# A nanobody interface on a DUF4318 domain

The surface covered by this nanobody is mostly β-strand, with a short loop and part of a helix at its margins. It presents tyrosine rings and valines among polar side chains. The target is a DUF4318 domain-containing protein from Eubacteriales, and the sequence used may be a single domain of it.

Target: MARKISAMRAEEKLGGFATAKKHITVQYNERERSVDNLLSLIRRDAIENHGITDDDITEVNVYIKPEENAVYYVINNKVQGQIEF

Starting nanobody: QVQLQESGGGLVQPGGSLRLSCAASGFTSKIYAYGWFRQAPGKEREFVAASALLFGVTNYADSVKGRFTISTDNAKNTVYLQMNSLNSGDTAVYYCAAITDFWGDLDDEENYAYWGQGTQVTVSS

The predicted pose of the binder on its target:
Amino acid sequence: MARKISAMRAEEKLGGFATAKKHITVQYNERERSVDNLLSLIRRDAIENHGITDDDITEVNVYIKPEENAVYYVINNKVQGQIEF
Amino acid sequence: QVQLQESGGGLVQPGGSLRLSCAASGFTSKIYAYGWFRQAPGKEREFVAASALLFGVTNYADSVKGRFTISTDNAKNTVYLQMNSLNSGDTAVYYCAAITDFWGDLDDEENYAYWGQGTQVTVSS
Repeated sequence: MARKISAMRAEEKLGGFATAKKHITVQYNERERSVDNLLSLIRRDAIENHGITDDDITEVNVYIKPEENAVYYVINNKVQGQIEF
Repeated sequence: QVQLQESGGGLVQPGGSLRLSCAASGFTSKIYAYGWFRQAPGKEREFVAASALLFGVTNYADSVKGRFTISTDNAKNTVYLQMNSLNSGDTAVYYCAAITDFWGDLDDEENYAYWGQGTQVTVSS
């Protein structure tokens, strides 16, 4: 793993919680989902089903509701969508 | 019976403030967002502001940004529109509306299934 390839080579001289790579897993009953995978599915759903241009995305709000088998999202405080959990 | 009822409209001087309220009652479906729209005489109805309840996110028309604030009191099933620095271009009938199907753009009136009867706001010069 090459940590020197980040977008900011000179400024990334030390770690910290704020800059650490984070992996988030959601488990509910016997089902487990990676947040990275959910975010990828949200991006695809937004582009394909809501006509959003990827470069225009500046903010994504996500609400995970495993008991409803749903992940709700809002893009740019305007576009509402959802995917299955 | 499902109802959205606006109140708080009236006559106000330029530069003044007014607070609109909209009480929701009789809903059996979940309300995902509230919106405020307005229609001036001879003009198309236009988006003013929306609040998506799951996230507490807000969206405003450019013409009202920084002057209007949408807020909610979920215990009372009520949405508010605080209108500050009012000018003659804000004169209109203001409508409250609700989204009960979590899909689509918050500024698109076609996504709002329920509508109030409107309250008149008049800014006199």

All structures and outcomes here are computed rather than measured, with the effect of each edit inferred from how a structure prediction model scores the interface. Numbering runs sequentially along each chain and follows no antibody scheme.

In the starting model, CDR2 lies over the target's Tyr63, Tyr72 and Val74 and reaches its loop at Asn77. CDR3 follows the target strand from Lys78 to Gln82 and extends to the helical His50. Each trial edits the best nanobody so far, called the incumbent, and is compared with it.

## CDR3 and the Asn77 loop

Trial 1, W103G/L106D, ranks far lower than the starting design. In CDR3, Trp103 packs against and hydrogen-bonds to target His50, while Leu106 lies on target Lys78 and Gln80 and pairs its backbone with Lys78. The variant has no reliable predicted pose. Both edits remove nonpolar surface, and either could be responsible.

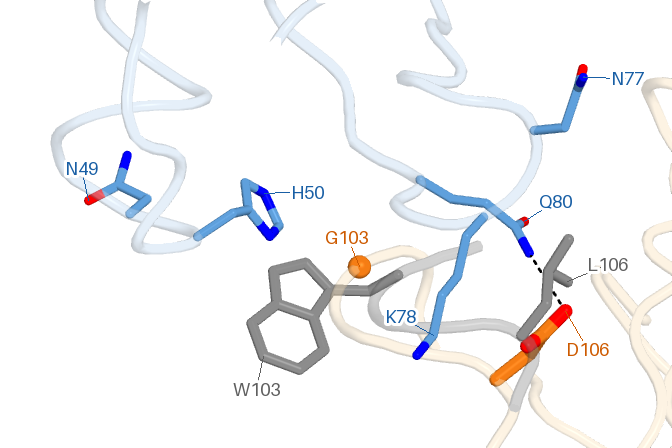
W103G/L106D near target His50, Lys78 and Gln80, with old side chains gray, new ones orange and target residues blue. Throughout, dashed lines are the polar contacts of just the one model drawn; only those that persist from model to model count as bonds in the text.

Trial 2, N59G/F102W, is much less likely to bind, by the model. Asn59 in CDR2 hydrogen-bonds to the backbone of target Asn77. Phe102 in CDR3 rests on target Tyr72, Tyr73, Gln80 and Gly81, with a backbone hydrogen bond to Gln82. The model cannot place the variant with confidence. Glycine cannot supply the side-chain bond and tryptophan may crowd the site, but the two effects are inseparable here.

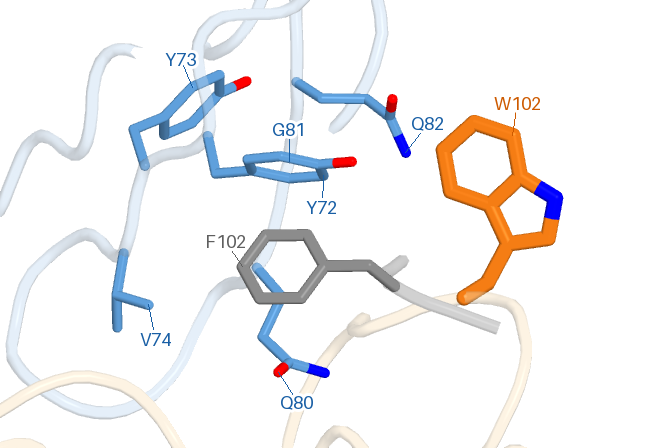
F102W laid onto the incumbent's pose, among target Tyr72, Tyr73, Gln80 and Gly81.

In trial 3, V57I ranks higher. The CDR2 valine touches only Asn77 on the target, whereas isoleucine also reaches Asn61 and Val74. Its extra carbon probably fills spare room while preserving the β-branched shape. Ile57 is carried forward.

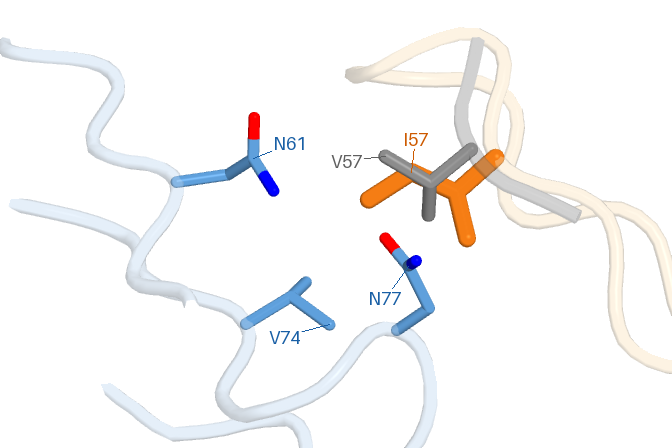
V57I beside target Asn61, Val74 and Asn77.

W103P, in trial 4, is far inferior by the score. Proline gives up the tryptophan's contacts with target His50 and sits on Gln80 and Gly81 instead. Elsewhere, binder Phe102 gains packing on target Gln82, Gly104 a backbone hydrogen bond to target Gln80, and Asp107 a salt bridge with target Lys78. In CDR2, however, Leu54 loses target Tyr63, and Phe55 loses target Asn61 and Val62. The pattern suggests that the whole nanobody shifts when the indole is replaced by a small, rigid ring.

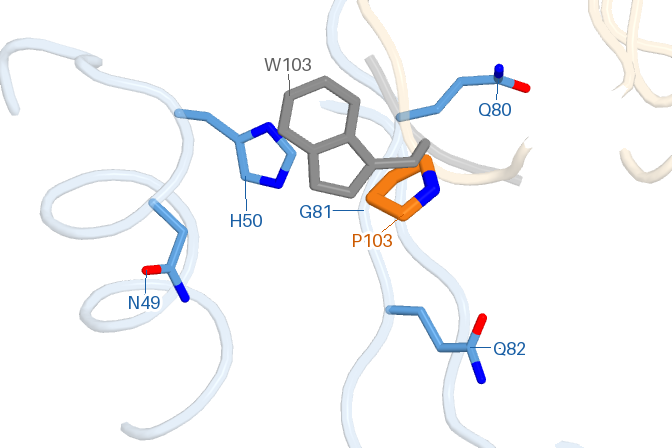
W103P with target His50, Gln80 and Gly81.

Trial 5 introduces I57P and ranks far lower. Isoleucine's packing on target Asn61, Val74 and Asn77 gives way to an uncertain pose. Proline has less reach, lacks a backbone NH and restricts the chain, so it may distort CDR2 as well as leave a gap.

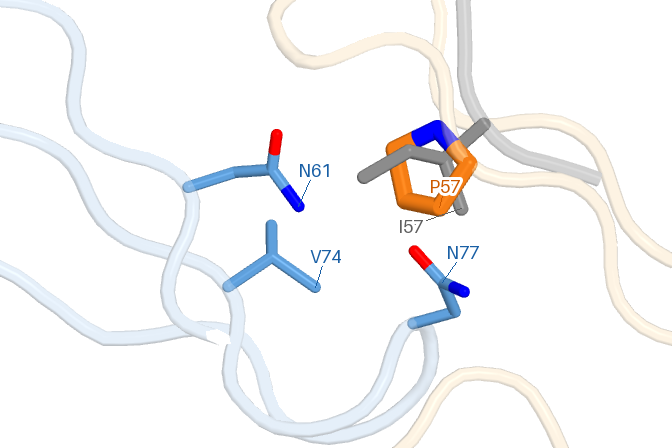
I57P laid onto the incumbent's pose, near target Asn61, Val74 and Asn77.

With F102P, trial 6 is less likely to bind, by the model. Proline retains packing on target Tyr72 but loses Tyr73, Gln80, Gly81 and the backbone bond to Gln82. The phenyl ring appears useful because it spans neighbouring target strands, which the compact proline cannot do.

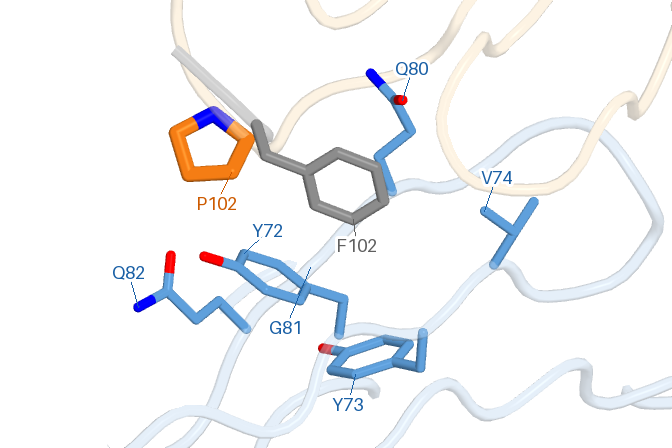
F102P among target Tyr72, Tyr73, Gln80 and Gln82.

## The tyrosine face and adjoining CDR3 contacts

Trial 7, F55I, is far inferior by the score. Phe55 in CDR2 spreads across target Asn61, Val62, Tyr63, Tyr72, Tyr73 and Val74, and with isoleucine no dependable complex emerges. Both side chains are hydrophobic, so the likely requirement is shape: a broad, flat ring can cover the sheet in a way that a branched chain cannot.

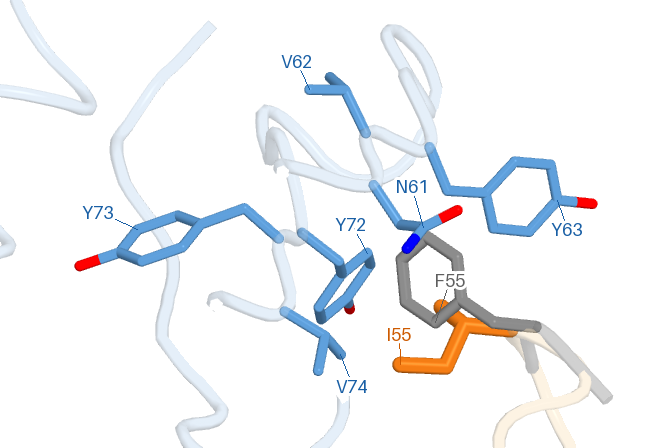
F55I laid onto the incumbent's pose, over target Asn61, Tyr63, Tyr72 and Val74.

In trial 8, L54N ranks lower. The CDR2 leucine lies against target Tyr63 and Tyr72, but asparagine makes no lasting contact. The adjacent binder Phe55 also loses target Asn61, Val62 and Tyr73. A polar amide is a poor partner for these ring faces, and position 54 may help seat its neighbour.

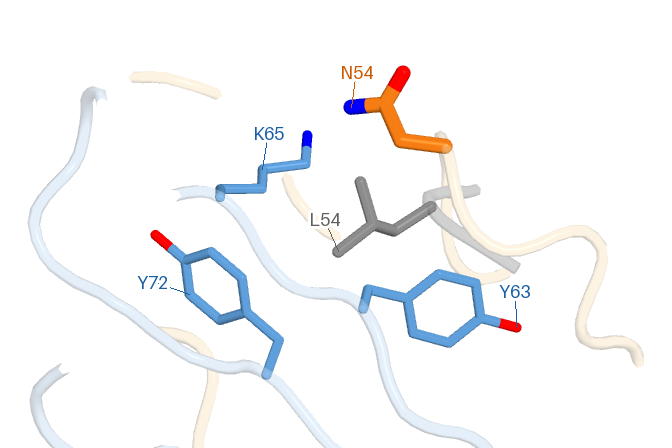
L54N near target Tyr63, Lys65 and Tyr72.

The model finds W103Y/G104M, trial 9, much less likely to bind. In the incumbent, Trp103 engages target His50 and Gly104 pairs its backbone with target Gln80, but the variant's position is unresolved. Tyrosine puts its hydrogen-bonding group in a different place, and methionine adds bulk where the backbones meet. Either could upset the fit.

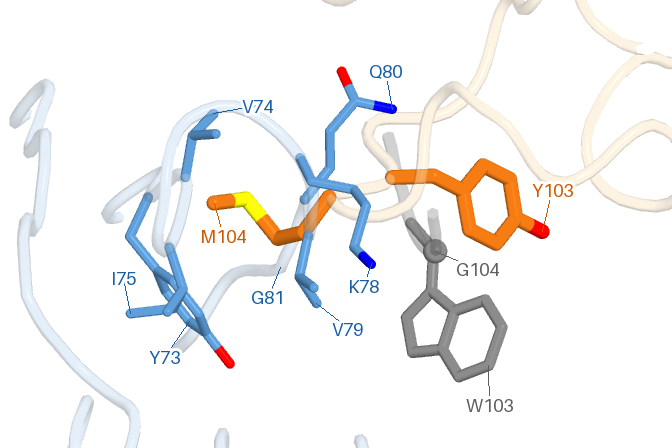
W103Y/G104M laid onto the incumbent's pose, beside target Lys78, Val79, Gln80 and Gly81.

Trial 10, L54R/F102D, ranks far lower. Leu54 and Phe102 both rest on target Tyr72, from CDR2 and CDR3 respectively, and the variant yields no trustworthy pose. Covering that patch with charged groups would plausibly cost both packing and hydration, although neither edit is tested alone.

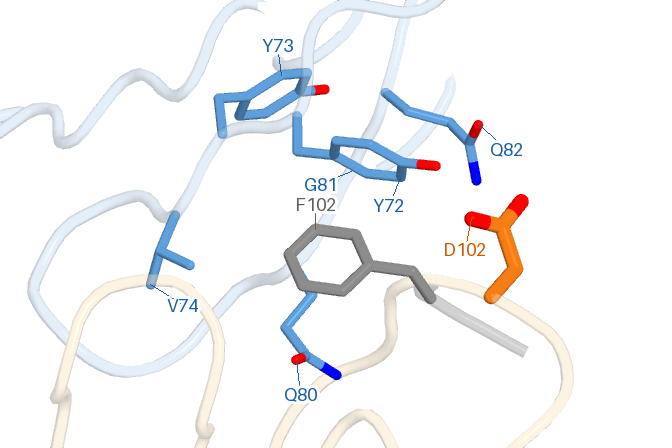
F102D laid onto the incumbent's pose, among target Tyr72, Tyr73, Gln80 and Gly81.

F55I/W103F, in trial 11, is much inferior by the score. It replaces the ring covering the target sheet and the indole bonded to target His50, and the model again settles on no clear placement. F55I had this effect by itself, so the trial reveals little about phenylalanine at 103.

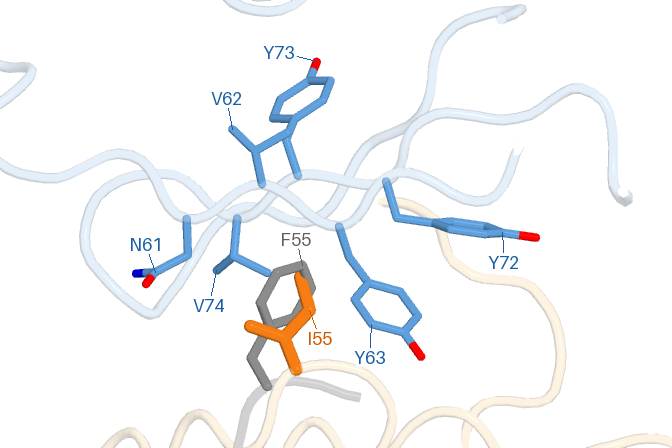
F55I with target Asn61, Tyr63, Tyr72 and Val74.

In trial 12, A52T/F102Y ranks far below the incumbent. Ala52 in CDR2 only grazes target Gln80, while Phe102 is fitted between the target's Tyr72 and Gly81. The predicted pose becomes unreliable. A new hydroxyl on the ring or a branched side chain at 52 might be hard to accommodate, but the contacts do not say which.

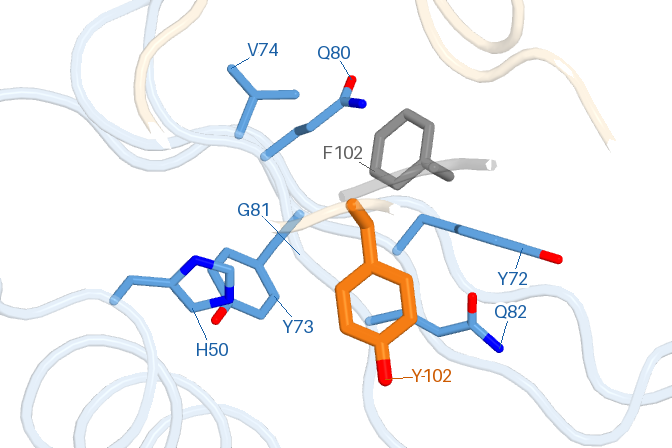
F102Y among target Tyr72, Tyr73, Gln80 and Gln82.

## Gln80 and the surrounding contacts

Trial 13, I99Q, is more likely to bind, by the model. Isoleucine at this CDR3 position makes only glancing contact with target Gln80, whereas glutamine hydrogen-bonds to it. An amide with sufficient reach seems a better match for this polar residue than a hydrocarbon. Gln99 joins Ile57 in the incumbent.

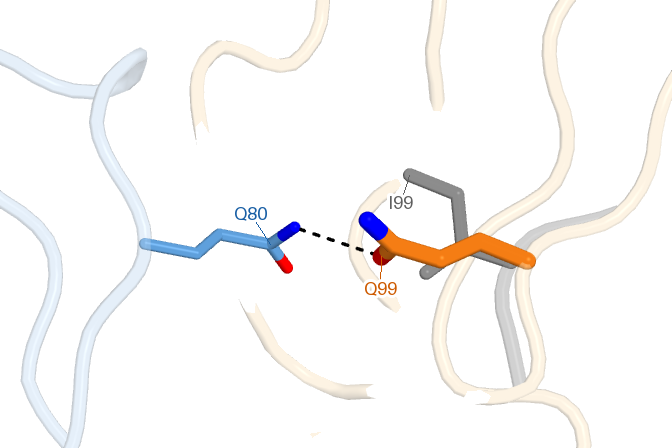
I99Q beside target Gln80.

A52N/L54M, in trial 14, is superior by the score. Asn52 turns the alanine's marginal contact with target Gln80 into a hydrogen bond. Met54 keeps the leucine's packing on target Tyr63 and Tyr72 and extends to Lys65. In CDR3, Phe102 exchanges target Tyr73 for Val74, and Gly104 gains a further backbone bond to target Gln80. Both the amide and the longer, flexible nonpolar chain are plausible contributors, and neither can be credited alone. Both edits are retained.

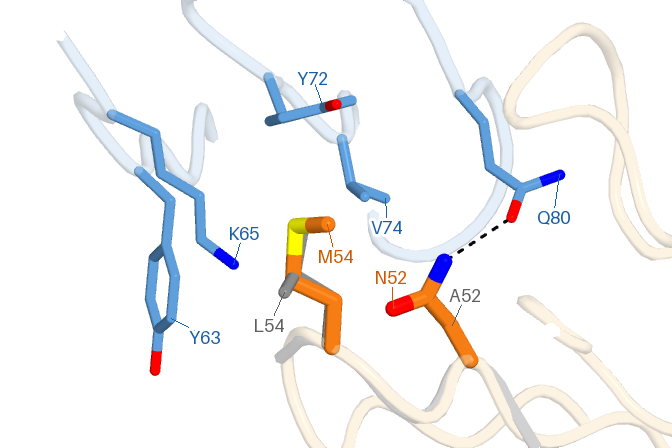
A52N/L54M with target Tyr63, Lys65, Tyr72 and Gln80.

Trial 15, M54L/Q99I, ranks lower. Restoring these starting residues removes position 54's contact with target Lys65 and position 99's hydrogen bond to target Gln80. The decline agrees with the benefit of Gln99 seen in trial 13, so it does not establish a separate contribution from methionine.

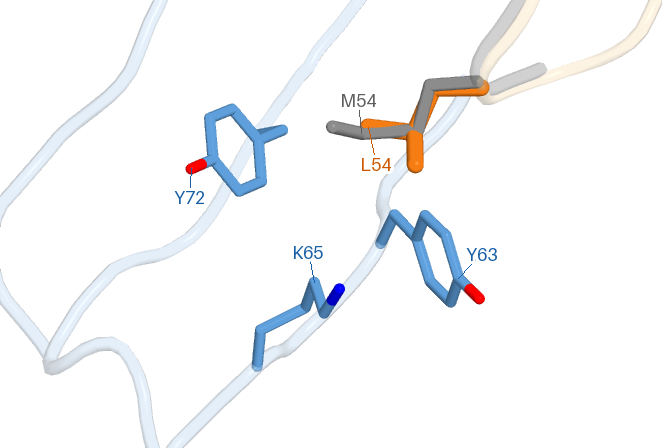
M54L near target Tyr63, Lys65 and Tyr72.

With N52F, trial 16 is far less likely to bind, by the model. Phenylalanine packs on target Val74 and Gln80 but forfeits the asparagine's hydrogen bond, and a new salt bridge from binder Asp107 to target Lys78 does not compensate. Alanine, which also lacks that bond, is tolerated here in earlier incumbents, so the ring's bulk may be part of the cost.

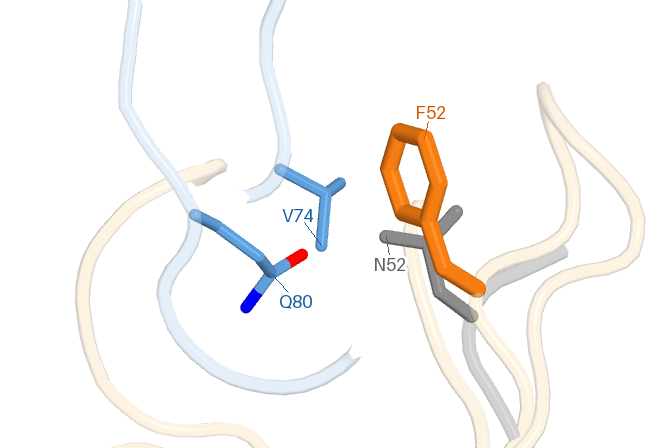
N52F beside target Val74 and Gln80.

Trial 17, T58N/D105R, ranks about level with the incumbent. In CDR2, the threonine's faint contact with target Asn77 disappears. In CDR3, Asp105 packs on target Lys78, and arginine instead puts a like charge near it, while binder Asp107 forms a salt bridge with the same lysine. The changes may offset each other, or these positions may matter little. Neither edit is kept.

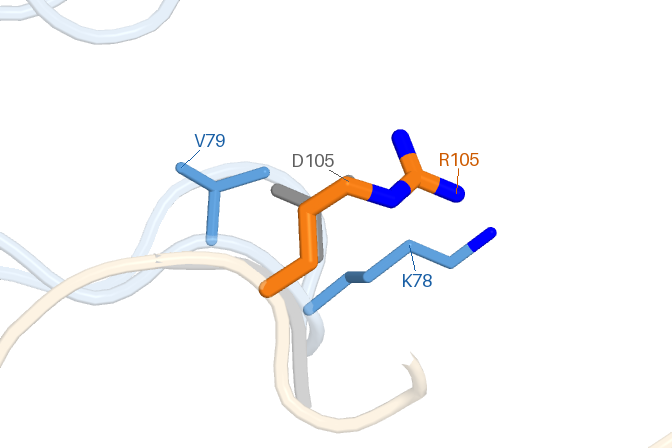
D105R near target Lys78 and Val79.

In trial 18, Q99S/W103H is inferior by the score. Serine, probably too short to reach, loses the glutamine's bond to target Gln80. Histidine makes a backbone hydrogen bond to Gln80 but abandons the tryptophan's contacts with target His50. Either loss could explain the decline.

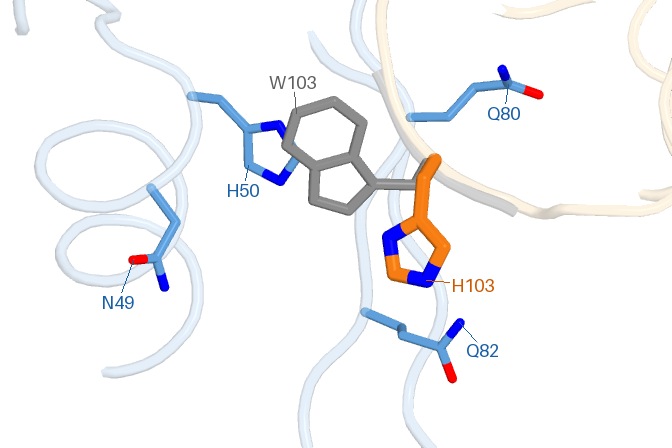
W103H with target His50, Gln80 and Gln82.

## The resulting interface

The best design overall is the incumbent from trial 14, carrying A52N/L54M/V57I/I99Q. It ranks far higher than the starting nanobody and its interface is confidently predicted, although whether it really binds is unknown.

Final nanobody: QVQLQESGGGLVQPGGSLRLSCAASGFTSKIYAYGWFRQAPGKEREFVAASNLMFGITNYADSVKGRFTISTDNAKNTVYLQMNSLNSGDTAVYYCAAQTDFWGDLDDEENYAYWGQGTQVTVSS

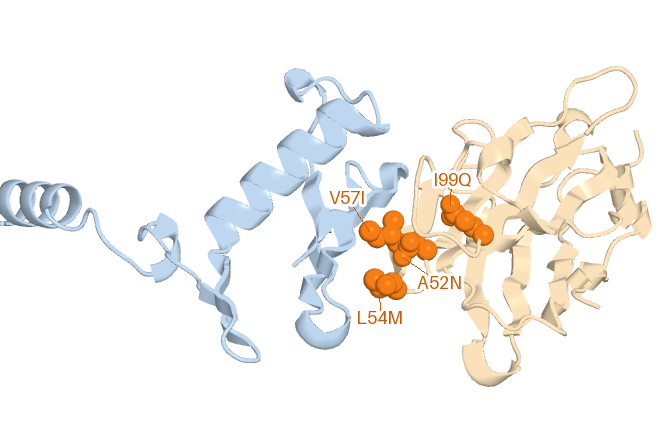
The whole final complex, with the target pale blue, the binder pale orange and side chains that differ from the start as orange spheres.

## What this target wants from a binder

On the target's sheet, the predictions favor nonpolar side chains of particular shapes. Binder Phe55 and Phe102 supply flat rings around target Tyr72. Position 54 suits leucine or methionine against target Tyr63 and Tyr72, and isoleucine at 57 reaches toward target Asn61 and Val74. At the helical margin, tryptophan at 103 is the preferred partner for target His50.

Around target Gln80, the predictions favor amides: glutamine at 99 and, with less direct evidence, asparagine at 52. The best model also retains the backbone pairing of binder Gly104 and Leu106 with target Gln80 and Lys78, and the bond from binder Asn59 to target Asn77, although these positions are only edited in combination with others.

The predictions disfavor proline at 57, 102 or 103, isoleucine at 55, asparagine at 54 and a bulky ring at 52. A salt bridge to target Lys78 appears only in variants that rank level or lower, so it is no reason to give up the aromatic packing or the hydrogen bonds to target Gln80.